Client: The target is rat C-C motif chemokine 20, and I have a 94-residue minibinder for it.

Target sequence: SNFDCCLTYTKNVYHHARNFVGFTTQMADEACDINAIIFHLKSKRSVCADPKQIWVKRILHLLSLRTKKM

Starting design: PSEEELEEILNAILAGDVEAAIRKIRKLAKDFDAEDVEDVVLPLMVLAENSGMVKEAKEIMKVLEENAPESMKEKVEEDAREFYSLIEEYEEEN

How does the binder sit?

Consultant: Its third helix supplies the core, with Leu42, Met45 and Val46 against a patch formed largely by the target's Tyr14, Ile54, Trp55 and Ile59. At one end, binder Glu35, Asp36 and Asp39 form salt bridges with target Arg18; at the other, binder Glu49 reaches the target's backbone. The first helix meets target Tyr14 and His16, while the fifth faces target Lys57, Arg58 and His61. Every structure and binding effect described here is predicted by computation, not measured.

Client: The first trial is Val41Met. Binder Val41 only grazes target Arg58. What happens?

Consultant: The mutation is computed to be strongly unfavorable, and the binder can no longer be placed reliably on the target. Methionine may be too long for this spot, though there are no contacts to confirm that.

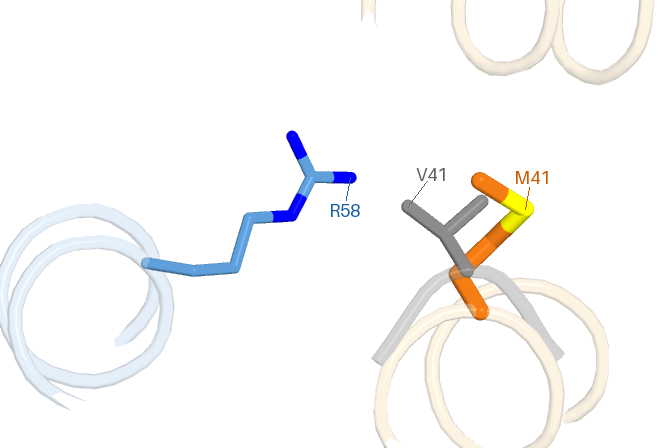
Val41Met beside target Arg58, with the old side chain gray, the new one orange and the target in blue. The close-ups each come from a single predicted structure, whose polar contacts are dashed; some don't hold up in repeat predictions, and the text doesn't count them.

Client: What about Asp36Gln? That aspartate forms a salt bridge with target Arg18.

Consultant: It is a predicted loss. Gln36 finds no stable partner, and target Arg18 also loses its contacts with binder Glu35 and its backbone hydrogen bond to binder Asp39. The charge probably helps hold the arginine in place for the whole acidic cluster.

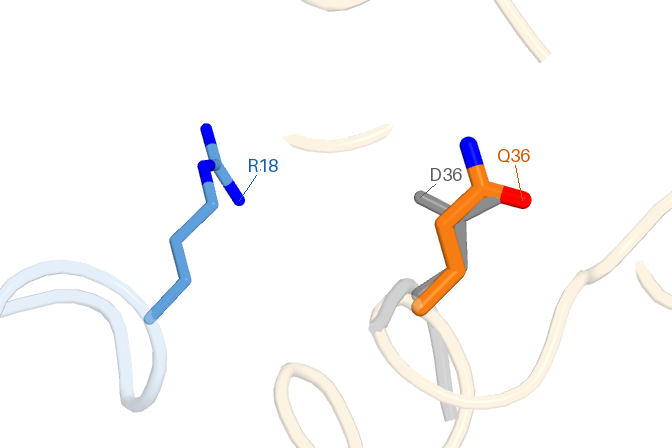
Asp36Gln shown with target Arg18.

Client: Binder Glu49 lies against target Gln53 and Ile54 and hydrogen-bonds to the latter's backbone. How does Glu49Arg fare?

Consultant: The predicted loss is large, with no trustworthy arrangement of the complex. A carboxylate can accept a hydrogen bond from a backbone amide and arginine's side chain cannot, so the mutation likely removes an anchor.

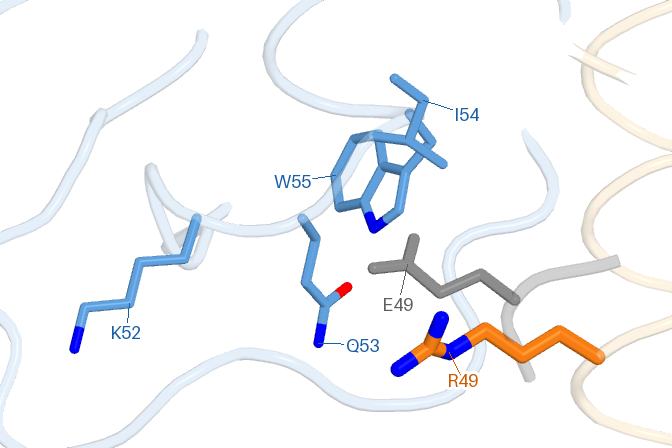
Glu49Arg with target Lys52, Gln53, Ile54 and Trp55.

Client: And Asn50His, where the asparagine hydrogen-bonds to target Gln53?

Consultant: That is computed to be unfavorable. His50 keeps the bond, but binder Asp39, Leu42 and Pro43 all lose contact with target Tyr14. The bulkier ring may shift how the helix sits, with the cost appearing farther along.

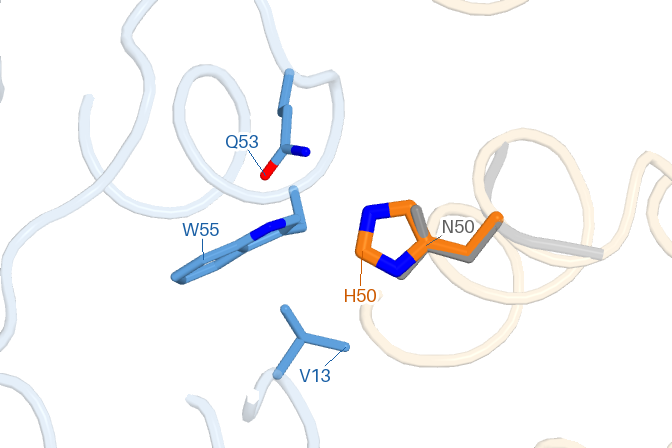
Asn50His with target Val13, Gln53 and Trp55.

Client: Binder Asp39 forms a salt bridge with target Arg18 and hydrogen-bonds to the backbone of target Ala17 and Arg18. It also touches target His16 and has a backbone hydrogen bond with target Tyr14. What does Asp39Met do?

Consultant: It brings a large predicted loss and leaves the binding mode uncertain. Methionine offers neither the charge nor the oxygen atoms that appear to fasten this stretch of the target.

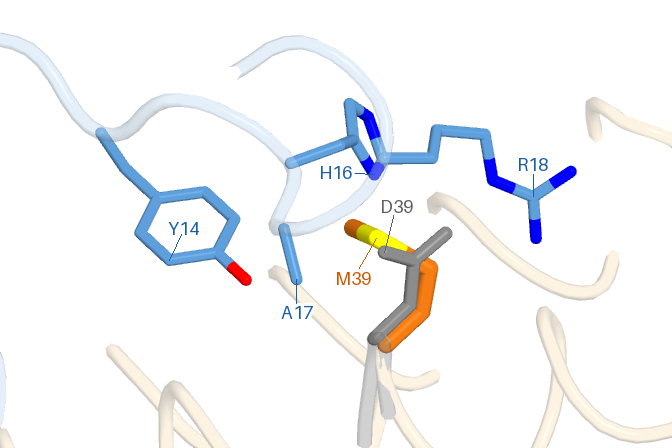
Asp39Met laid onto the earlier design's pose, with target Tyr14, His16, Ala17 and Arg18.

Client: On the fifth helix, Glu82 pairs with target Arg58 and both touches and hydrogen-bonds to target His61. How about Glu82Trp?

Consultant: The prediction is a loss. Trp82 rests against both target residues, but the salt bridge and hydrogen bond are gone. Packing alone apparently does not replace them.

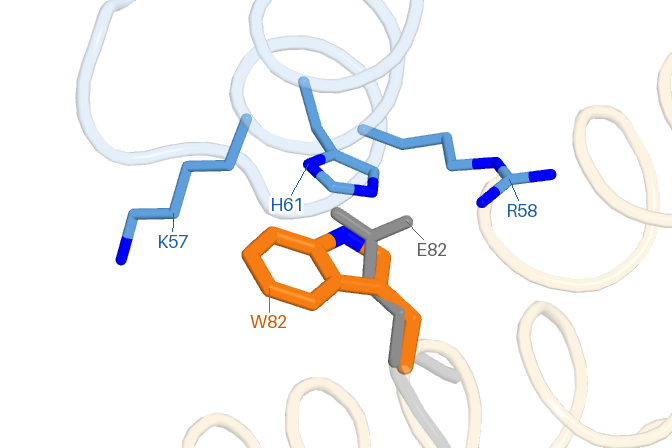
Glu82Trp with target Lys57, Arg58 and His61.

Client: Leu14, on the first helix, packs against target Tyr14. What comes of Leu14Met?

Consultant: Predicted binding is essentially unchanged, so the starting design remains the running best. Met14 only brushes target Tyr14, which also loses its contacts with binder Asp39, Leu42 and Pro43. Those same contacts disappear with Asn50His, so they cannot by themselves explain that loss.

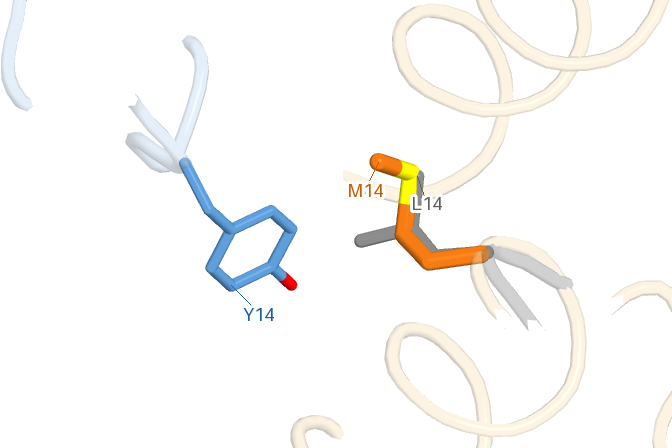
Leu14Met beside target Tyr14.

Client: What about Val41Ile, at the valine that just reaches target Arg58?

Consultant: This is computed to be favorable and becomes the running best. Ile41 still hardly meets the arginine. Elsewhere, binder Asp39 gains packing against target Arg18 and binder Tyr90 against target Ile54, while binder Glu7 loses its hydrogen bond to target His16. Direct contact does not explain the gain; perhaps a slightly larger side chain that keeps valine's branching settles the helices in a way methionine cannot.

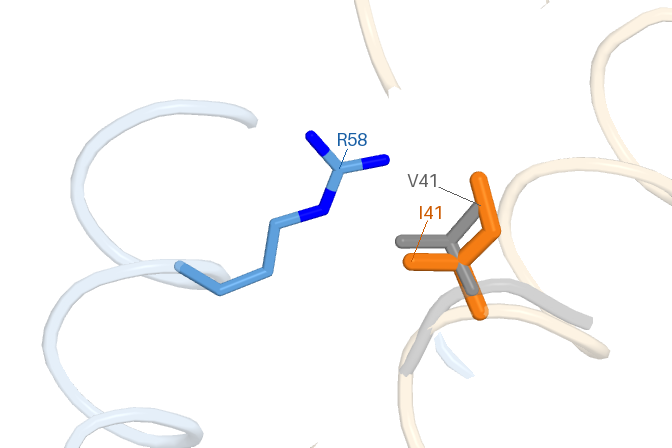
Val41Ile beside target Arg58.

Client: With Ile41 carried forward, the next trial is Glu49Phe, replacing the glutamate that contacts target Gln53 and bonds to the backbone of target Ile54.

Consultant: A large predicted loss follows, and no dependable complex emerges. Both arginine and phenylalanine fail here, which supports the idea that the backbone hydrogen bond matters more than bulk.

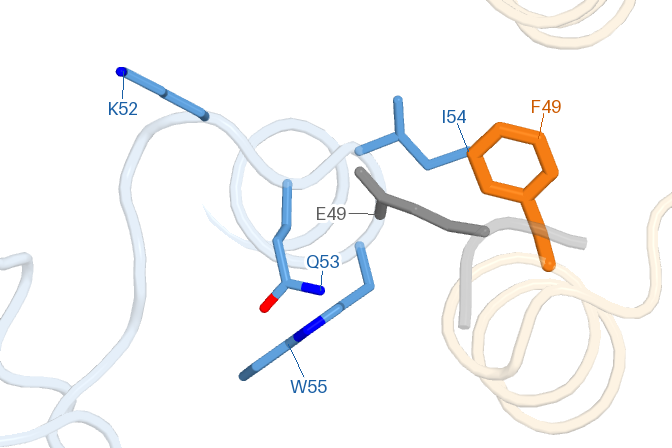
Glu49Phe laid onto the earlier design's pose, with target Lys52, Gln53, Ile54 and Trp55.

Client: How does Glu82His compare? The glutamate has its salt bridge to target Arg58 and its hydrogen bond to target His61.

Consultant: It gives a predicted gain, making Val41Ile/Glu82His the running best. His82 packs against both target residues and hydrogen-bonds to Arg58. Target His16 regains its bond to binder Glu7 but loses its packing with binder Asp39. Histidine may suit the site because it combines a flat ring with a polar contact, which Trp82 does not make.

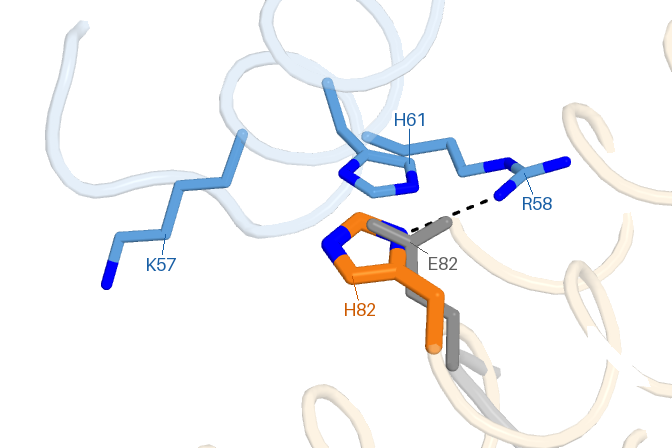
Glu82His with target Lys57, Arg58 and His61.

Client: Binder Asp79 lies against target Arg58 and forms a salt bridge with it. What does Asp79Glu do?

Consultant: It is computed to be strongly unfavorable. Glu79 keeps both interactions and adds a hydrogen bond to target His61, while binder Ile41 and Leu42 gain packing against target Arg58. The contacts do not account for the loss, though the longer side chain might be strained here.

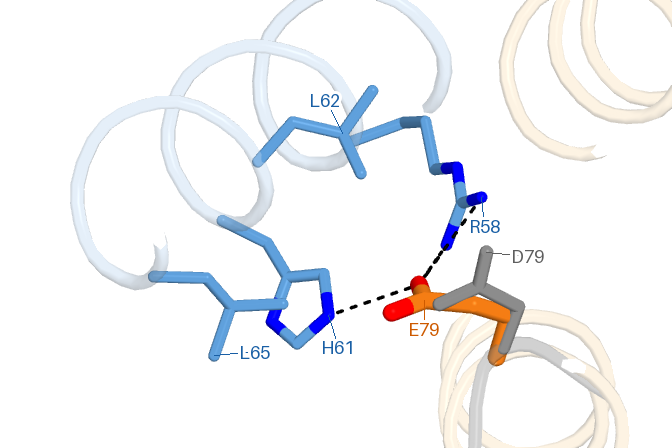
Asp79Glu with target Arg58, His61, Leu62 and Leu65.

Client: In the running best, Asn50 only skims target Gln53. What about Asn50Tyr?

Consultant: The result is a large predicted loss. Tyr50 packs against target Val13, Gln53 and Trp55 and hydrogen-bonds to the last two. Meanwhile binder Leu14 and Pro43 leave target Tyr14, and the first helix picks up target Val13 and His15. As with histidine, a ring here seems to disturb the wider fit, however good its local contacts look.

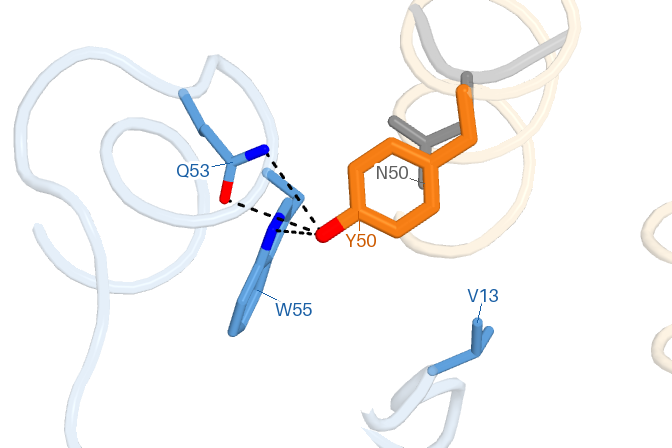
Asn50Tyr with target Val13, Gln53 and Trp55.

Client: Next is Asp39Phe. The aspartate now holds the backbone of target Ala17 and Arg18, and packs and pairs with that arginine's side chain.

Consultant: That is computed to be highly unfavorable. Phe39 lies against target His15 and His16 instead. Binder Glu7 and Leu10 lose target His16, and target Arg18 trades its salt bridge with binder Asp36 for one with binder Glu3. Together with Asp39Met, this suggests that hydrophobic contact cannot stand in for the small carboxylate.

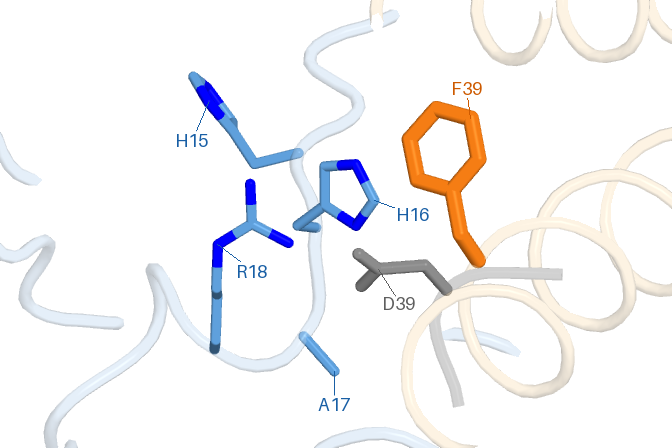
Asp39Phe with target His15, His16, Ala17 and Arg18.

Client: Binder Glu89 forms a salt bridge with target Lys57. How does Glu89Arg fare?

Consultant: It comes out as a predicted loss. Arg89 puts a positive charge near the lysine, and turning attraction into repulsion probably outweighs the contacts that binder Asp39 gains with target His16.

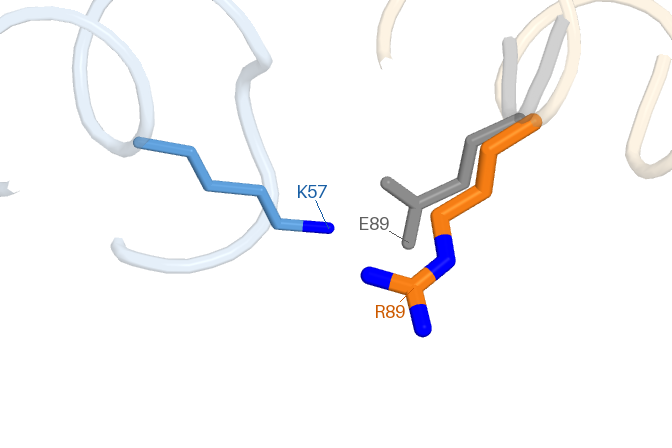
Glu89Arg beside target Lys57.

Client: What about His82Ile? The histidine rests against target Arg58 and His61 and hydrogen-bonds to the arginine.

Consultant: The predicted loss is large. Ile82 touches only target His61, binder Tyr90 leaves target Ile54, and binder Lys75 comes close to the like-charged target Arg58. Binder Leu10 gains contact with target Tyr14, but giving up the hold on the arginine likely matters more.

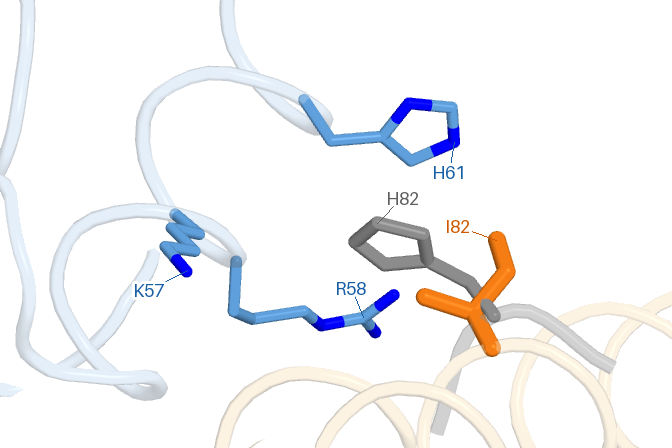
His82Ile with target Lys57, Arg58 and His61.

Client: And His82Val, replacing that same histidine against target Arg58 and His61?

Consultant: This too is computed to be strongly unfavorable. Val82 reaches only target His61, and new packing of binder Leu10 on target Tyr14 and binder Asp39 on target His16 does not compensate. Both branched, nonpolar side chains let go of target Arg58, the probable shared cause.

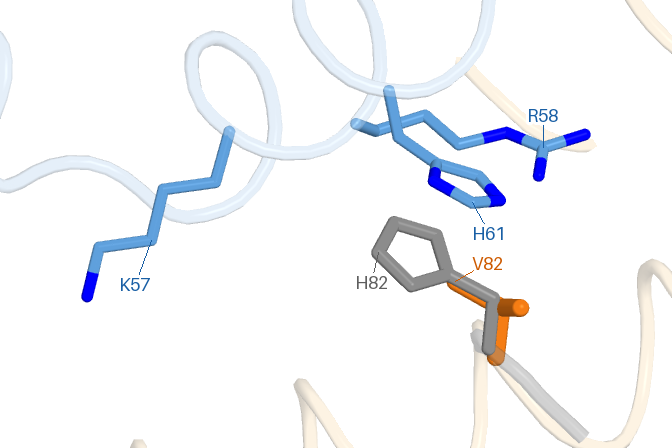
His82Val with target Lys57, Arg58 and His61.

Client: Which design is best overall?

Consultant: Val41Ile/Glu82His, which shows a large predicted gain over the start and has a confidently modelled interface.

Final design: PSEEELEEILNAILAGDVEAAIRKIRKLAKDFDAEDVEDVILPLMVLAENSGMVKEAKEIMKVLEENAPESMKEKVEEDARHFYSLIEEYEEEN

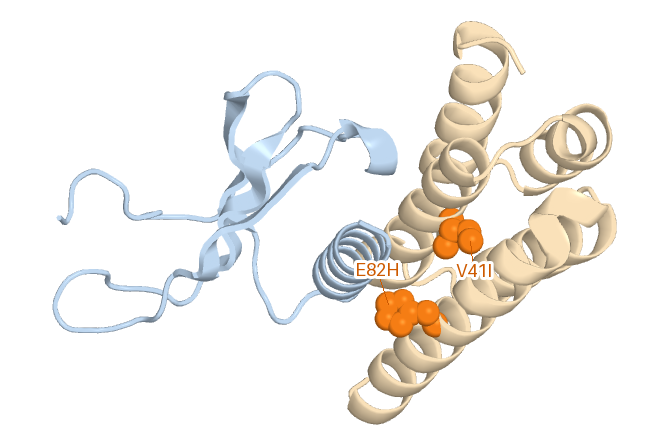
The whole final complex, with the target pale blue, the binder pale orange and the side chains changed by Val41Ile/Glu82His as orange spheres.

Client: So what does this target want from a binder?

Consultant: The predictions favor a hydrophobic center with acidic anchors on either side. Binder Leu42, Met45 and Val46 cover the patch around target Trp55, although no trial tests them. The apparent anchors are binder Asp39 and Glu49, whose carboxylates bond to the target's backbone. Acidic side chains are also favored opposite the target's positive charges: binder Asp36 at target Arg18, binder Glu89 at target Lys57, and binder Asp79, specifically the shorter acid, at target Arg58.

At binder position 82, the predictions prefer histidine, which both packs and hydrogen-bonds against target Arg58. At binder position 41 they prefer isoleucine, even though it scarcely meets the target, while position 14 tolerates leucine or methionine.

They argue against hydrophobic replacements for the anchors, arginine at binder positions 49 or 89, rings at 50, methionine at 41, and tryptophan or branched nonpolar residues at 82. Added contacts alone do not ensure better predicted binding; the favored changes leave the anchors and the overall fit intact.